The target is a bacterial Immunity protein 35 domain-containing protein, possibly just one domain of it.

Target sequence: MSKAITLIEAKIKAYAYLKENPVLINRMELIIIDEYTIEFEYGWAFFYQTKKFIETGDIFDAIVVGALIVNKFTGNLFETGTARTAEEYIEEYVEECRSKF

The binder is a 117-residue nanobody. Numbering runs sequentially along each chain, not by an antibody scheme.

Starting design: QVQLVESGGGLVQAGGSLRLSCAASGIIRDILYTAWYRQDPGKQRALVARILFNGRIKYDDSVKGRFTISRDNAKNTVHLQMNSLKPEDTAVYYCNALKSYGLSEYWGQGTQVTVSS

Predicted complex (target, then binder):
Amino acid sequence: MSKAITLIEAKIKAYAYLKENPVLINRMELIIIDEYTIEFEYGWAFFYQTKKFIETGDIFDAIVVGALIVNKFTGNLFETGTARTAEEYIEEYVEECRSKF
Amino acid sequence: QVQLVESGGGLVQAGGSLRLSCAASGIIRDILYTAWYRQDPGKQRALVARILFNGRIKYDDSVKGRFTISRDNAKNTVHLQMNSLKPEDTAVYYCNALKSYGLSEYWGQGTQVTVSS
Repeated sequence: MSKAITLIEAKIKAYAYLKENPVLINRMELIIIDEYTIEFEYGWAFFYQTKKFIETGDIFDAIVVGALIVNKFTGNLFETGTARTAEEYIEEYVEECRSKF
Repeated sequence: QVQLVESGGGLVQAGGSLRLSCAASGIIRDILYTAWYRQDPGKQRALVARILFNGRIKYDDSVKGRFTISRDNAKNTVHLQMNSLKPEDTAVYYCNALKSYGLSEYWGQGTQVTVSS
């Protein structure tokens, strides 16, 4: 297996992805909420929200988002949907990783 | 995913106090805020107080100085201390939580607060 990246490296990748993906942003700054990060066998699932919502608390400043998975071995990113729990998406992700690796 | 259970409502005389509690369970890792709303008959629910995950608090002007919202992270419980109660505070009070994931909103069953003159 490739050497795993660190959490810090994974967050840098996550922020770069969030900044570059125009579908995910309305030109608003997005912040990873560190307290909500889930670590699992193949990496991390990051949760995030707009900086404006964090400052205002107004639901109209928030966006509807899933979680952002970063694989610690490949560095690849995957956005979950929201139709299922983040934990369910992580379980699927792990099963897919095990079947390929 | 989130279950909210209110407690602490009841009947109290004007000038008295009540302490409402909202216990959260289930998948609660990513709750962005917990709030108390009130509902008068025939009206939409109105915000009373809200506490964000980072501790920031907002109150409706009508309750400032009388009500205090607080959070006990160890018990996953949010409280509303209601002091100097007035008959106008009579309403059903609802606990509300907003999750970051999917921006999903959850509500408790409501608890009746009745303030007699």

The site spans target helices (Tyr36, Phe53, Ile54, Ile59), strands (Phe47, Ala67) and loops around Gly57, Val65 and Thr82. All structures and outcomes here are computed rather than measured, so read every binding effect as a prediction. Each variant is made from, and compared with, the best design so far, called the incumbent. Edits are always to the binder.

## Variant 1

In CDR1, Asp30 rests against target Tyr36; in CDR3, Ser100 hydrogen-bonds to the backbone of target Tyr48. Would Asp30Tyr/Ser100Ala hurt binding?

Result: No, it is predicted to help, and this becomes the incumbent. Tyr30 reaches target Tyr36, Ile38 and Phe47, while Ala100 trades the hydrogen bond for contact with Tyr36. Better coverage of this nonpolar patch may explain the gain, though neither edit is isolated.

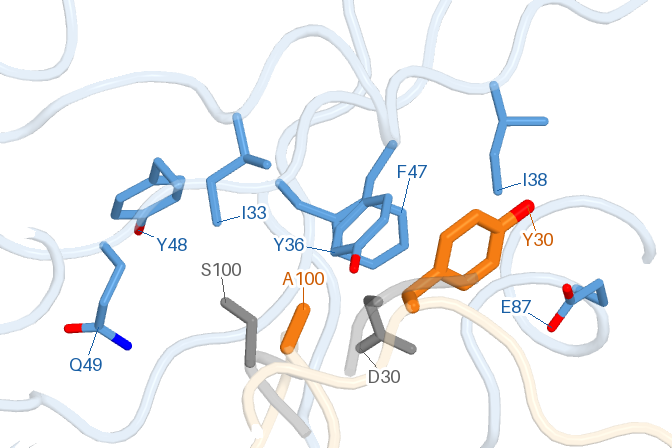
Asp30Tyr/Ser100Ala near target Tyr36, Ile38, Phe47 and Tyr48, with old side chains gray, new ones orange and target residues blue. Dashes in these pictures mark polar contacts in a single prediction; only those that persist from model to model count as bonds in the text.

## Variant 2

Leu52 in CDR2 touches target Gly57, and Lys99 in CDR3 has no stable partner. Should Leu52Met/Lys99Tyr keep, gain or lose binding?

Result: It is predicted to gain, and both edits carry forward. Met52 spans target Phe53, Ile54 and Gly57, while Tyr99 grazes target Thr85 to Glu87. Methionine's flexible reach may help, but either edit could be responsible.

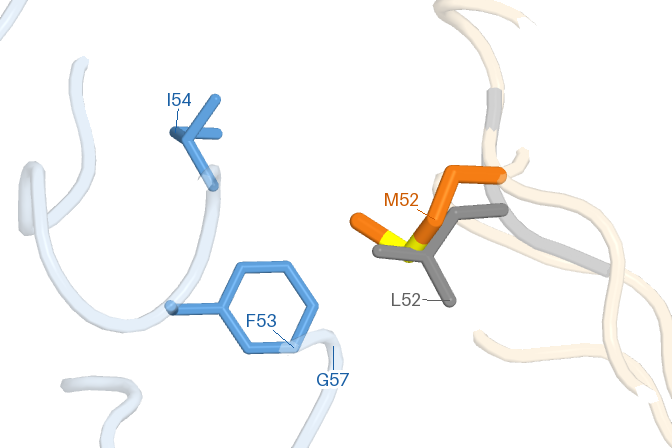
Leu52Met beside target Phe53, Ile54 and Gly57.

## Variant 3

Tyr33 in CDR1 and Leu98 in CDR3 both lean on target Phe53, and Leu98 also meets target Ile59. Is Tyr33Gln/Leu98Val harmful or helpful to the complex?

Result: Harmful, by prediction, so the incumbent stays. Gln33 leaves the ring to hydrogen-bond with the backbone of target Gly57, and the shorter Val98 hardly reaches leucine's partners. The new bond probably cannot repay the lost hydrophobic packing.

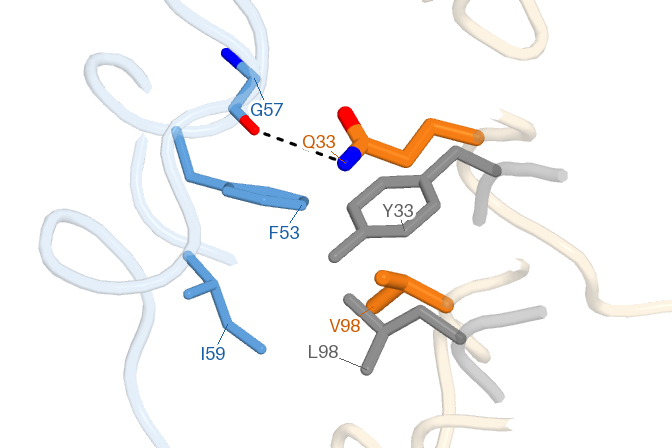
Tyr33Gln/Leu98Val near target Phe53, Gly57 and Ile59.

## Variant 4

Arg56 in CDR2 lies against target Glu55, and Ala100 against target Tyr36 and Phe47. How would you rate Arg56Tyr/Ala100Val?

Result: Most likely harmful to predicted binding, and it is dropped. Tyr56 only brushes target Ile54 and Glu55, while Val100 keeps alanine's partners. Removing a positive charge beside glutamate, or crowding the aromatic patch with valine, could be the cost.

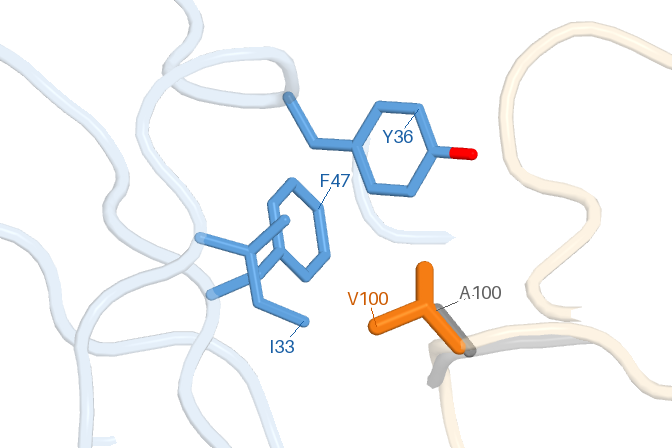
Ala100Val near target Ile33, Tyr36 and Phe47.

## Variant 5

Ile31 in CDR1 hydrogen-bonds through its backbone to target Tyr36. Leu103 in CDR3 covers target Ala62, Ile63 and Val64. What would you expect from Ile31Val/Leu103Ile?

Result: Expect weaker binding; the incumbent stands. Val31 keeps the bond, and Ile103 exchanges target Ile63 for Ile59. These small contact changes do not clearly explain the loss.

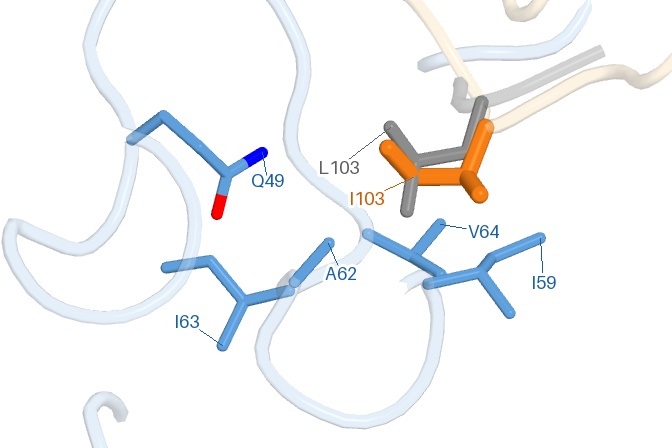
Leu103Ile near target Ile59, Ala62, Ile63 and Val64.

## Variant 6

The binder's own Phe53, in CDR2, sits among target Ile33, Tyr36 and Ile54. Would Phe53Gln hurt how the binder sticks?

Result: Yes, it is predicted to hurt badly and is discarded. Gln53 merely skims target Glu35 and Tyr36. This single edit suggests that a polar amide cannot replace a ring in that hydrophobic cluster.

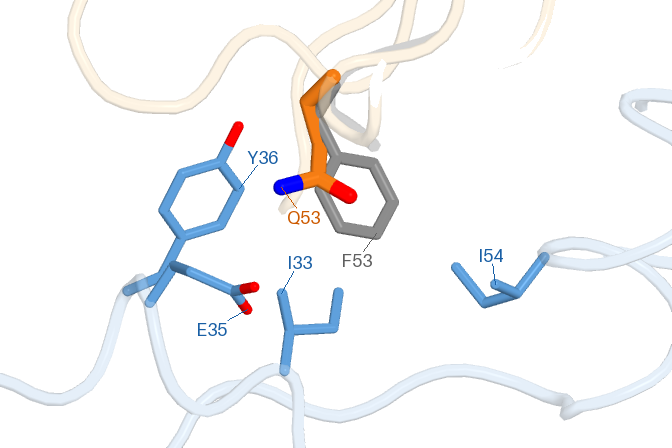
Binder Phe53Gln near target Ile33, Glu35, Tyr36 and Ile54.

## Variant 7

Ala100 contacts target Tyr36 and Phe47. Is Ala100Pro expected to keep, gain or lose binding?

Result: It is expected to lose binding, so alanine stays. Pro100 retains only target Phe47, and binder Ile27 and Leu32 each lose a contact. Proline restricts the backbone and removes its amide hydrogen, which may unsettle CDR3.

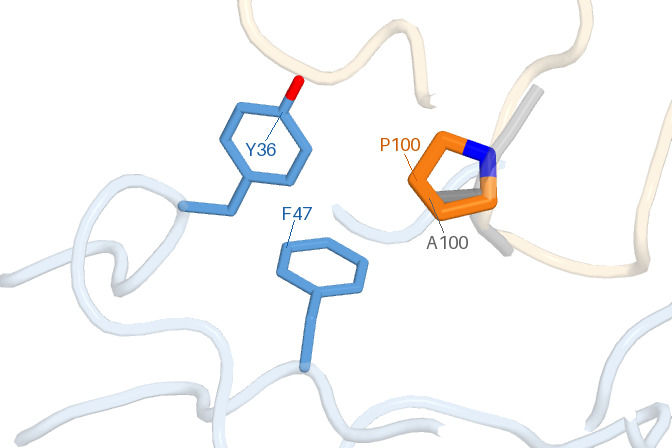
Ala100Pro beside target Tyr36 and Phe47.

## Variant 8

Arg50 in CDR2 hydrogen-bonds to the backbone of target Thr56 and touches Gly57. Is Arg50Asp harmful or helpful?

Result: Very harmful, by prediction, and it is rejected. The binder can no longer be placed reliably on the target. Short, negative aspartate presumably cannot replace a long hydrogen-bond donor and may be repelled by nearby target Asp58.

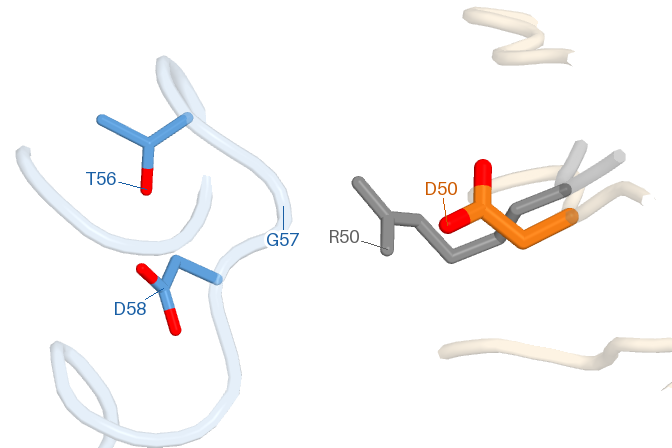
Arg50Asp with target Thr56, Gly57 and Asp58.

## Variant 9

Tyr33 meets target Phe53, while Tyr101 in CDR3 lies on target Phe47, Gly66, Ala67 and Ala86. How does Tyr33Glu/Tyr101Asp rate?

Result: Severely harmful to predicted binding, so both tyrosines stay. No dependable bound arrangement emerges. Burying carboxylates against nonpolar surfaces is probably costly, though the two effects cannot be separated.

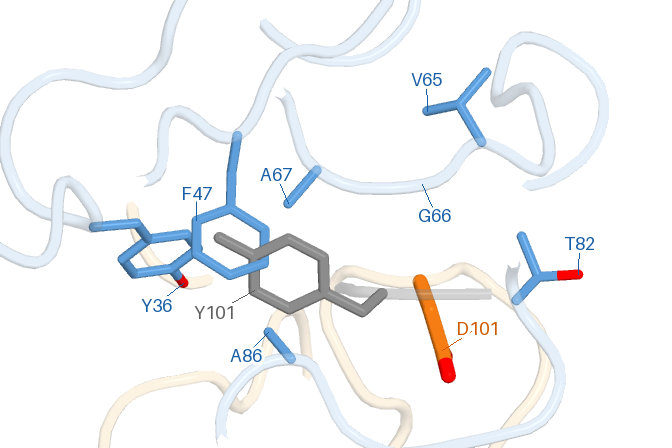
Tyr101Asp with target Phe47, Gly66, Ala67 and Ala86.

## Variant 10

Arg29 in CDR1 hydrogen-bonds to the backbone of target Thr37, and Tyr101 occupies the patch around target Phe47 and Ala67. What would you expect if Arg29Lys/Tyr101Arg were applied?

Result: Expect weaker binding; neither edit is kept. Lys29 loses the bond and just grazes target Glu87. Arg101 contacts target Phe47, Thr85 and Ala86 and bonds to the Arg84 backbone, but leaves Gly66 and Ala67. Charge may suit this patch poorly, although the edit at 29 could also matter.

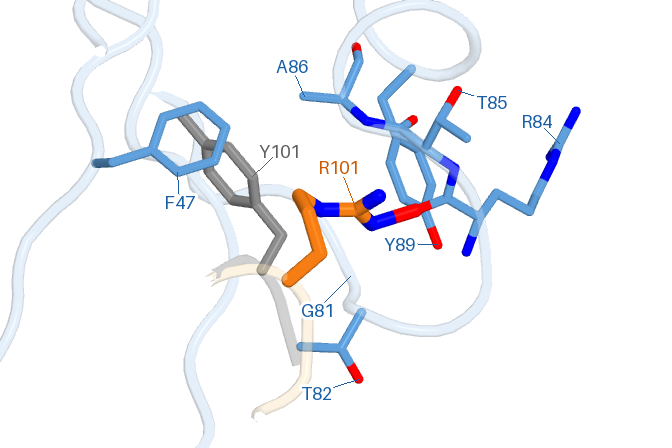
Tyr101Arg near target Phe47, Arg84, Thr85 and Ala86.

## Variant 11

Arg50 bonds to the backbone of target Thr56, and Gly102 in CDR3 pairs backbone to backbone with target Val65. Would Arg50Ser/Gly102Phe hurt binding?

Result: Yes, a large loss is predicted, and the incumbent holds. The modeled placement is too uncertain to read contacts from. Serine may be too short to replace arginine, and phenylalanine may obstruct the close backbone approach that glycine allows.

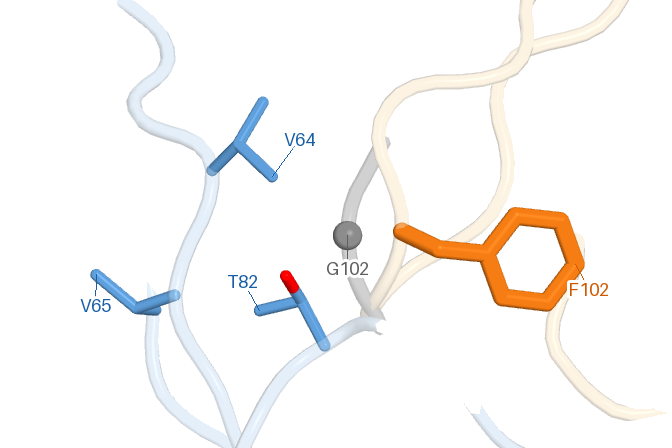
Gly102Phe with target Val64, Val65 and Thr82.

## Variant 12

Binder Phe53 contacts target Ile33, Tyr36 and Ile54, while Leu98 contacts target Phe53 and Ile59. Is Phe53Trp/Leu98Asp helpful or harmful?

Result: It is predicted to be very harmful and is set aside. Again, no trustworthy complex emerges. Aspartate would face hydrophobic partners and tryptophan may be too bulky, but neither can be blamed alone.

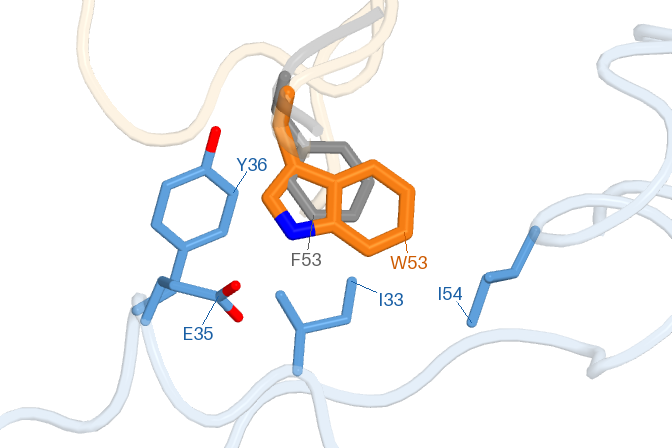
Binder Phe53Trp with target Ile33, Glu35, Tyr36 and Ile54.

## Variant 13

Tyr101 rests on target Phe47, Gly66, Ala67 and Ala86. How would you rate Tyr101Ile?

Result: Strongly beneficial to predicted binding, making this the new incumbent. Ile101 keeps the first three partners and exchanges target Ala86 for Thr82. Binder Tyr30 gains target Phe47 and Ala86, and binder Tyr99 settles onto target Thr85, although a few other contacts lapse. A compact hydrophobic side chain probably fits better here and leaves room for its neighbors.

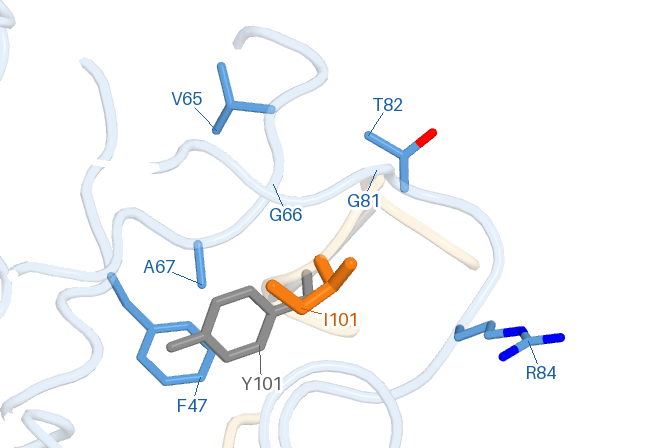
Tyr101Ile near target Phe47, Gly66, Ala67 and Thr82.

## Variant 14

Ile27 in CDR1 scarcely reaches target Glu87, while Met52 covers target Phe53, Ile54 and Gly57. Should Ile27Arg/Met52Leu keep, gain or lose binding?

Result: It is predicted to keep about the same binding, so the incumbent remains. Arg27 finds no lasting partner, and Leu52 touches only target Gly57. Unless the edits offset each other, methionine's extra contacts seem to matter little.

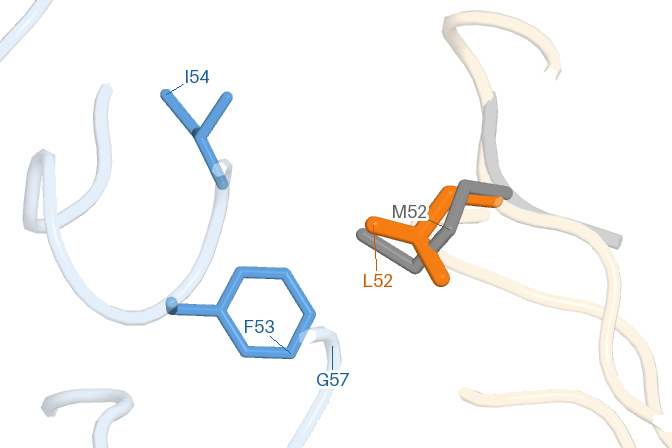
Met52Leu beside target Phe53, Ile54 and Gly57.

## Variant 15

Leu32 in CDR1 presses against target Phe53. What would you expect from Leu32Ile?

Result: Expect much weaker binding; leucine is retained. Ile32 keeps target Phe53 and adds Tyr36, but binder Tyr30, Met52 and Glu105 lose target Ala86, Phe53 and Ile59, respectively. Branching nearer the backbone may shift the loops, though contacts alone hardly explain so large a loss.

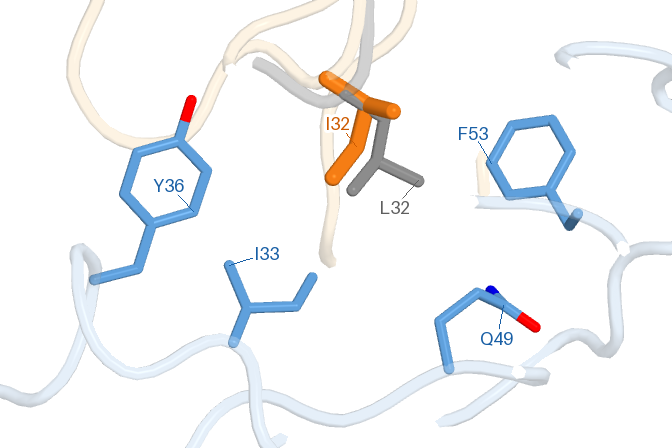
Leu32Ile near target Ile33, Tyr36, Gln49 and Phe53.

## Variant 16

The Ile31 backbone bonds to target Tyr36, while Tyr99 lies on target Thr85 and hydrogen-bonds to the Ala86 backbone. Would Ile31Val/Tyr99Pro hurt binding?

Result: Yes, it is predicted to hurt and is not adopted. Val31 preserves its bond, but Pro99 makes no lasting contact. Losing tyrosine's interactions is a plausible cause, although Ile31Val, shared with variant 5, may contribute.

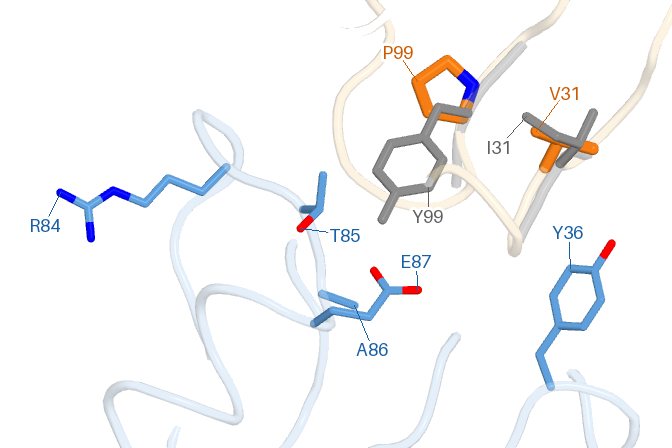
Ile31Val/Tyr99Pro near target Tyr36, Thr85 and Ala86.

## What the target favors

The best design is variant 13, carrying Asp30Tyr/Leu52Met/Lys99Tyr/Ser100Ala/Tyr101Ile. It is predicted to bind far better than the start, with a confidently modeled interface.

Final sequence: QVQLVESGGGLVQAGGSLRLSCAASGIIRYILYTAWYRQDPGKQRALVARIMFNGRIKYDDSVKGRFTISRDNAKNTVHLQMNSLKPEDTAVYYCNALYAIGLSEYWGQGTQVTVSS

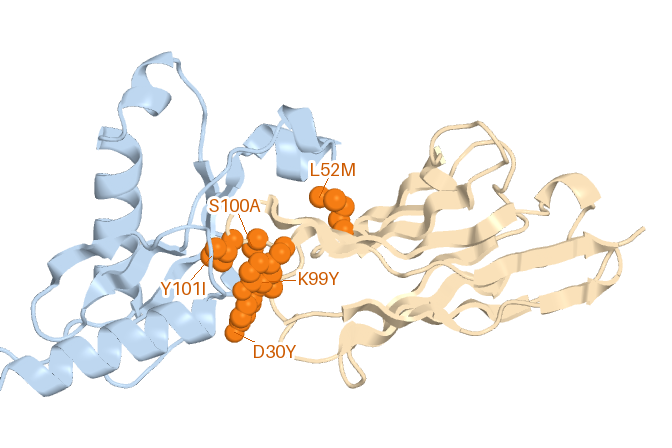
The final complex, with the target pale blue, the binder pale orange and side chains that differ from the start as orange spheres.

The predictions favor well-fitted nonpolar side chains around the target's aromatic residues. Binder Tyr30, a small Ala100 and a compact Ile101 surround target Phe47, with Ile101 the clearest single gain. Binder Phe53 covers target Ile33, Tyr36 and Ile54, while binder Leu32, Tyr33 and Leu98 gather on target Phe53. Binder Leu103 covers target Ala62 to Val64, and position 52 appears to accept methionine or leucine.

They also favor keeping hydrogen bonds to the target backbone from binder Arg50, Arg56, Tyr99 and Gly102, although only Arg50 is tested alone.

Single edits argue against aspartate at binder position 50, glutamine at 53, isoleucine at 32 and proline at 100. Paired edits argue, less directly, against charge at 33, 98 or 101, bulk at 102, proline at 99 and valine at 31 or 100. Shape appears to matter alongside hydrophobicity, since even a change in branching can sharply weaken predicted binding.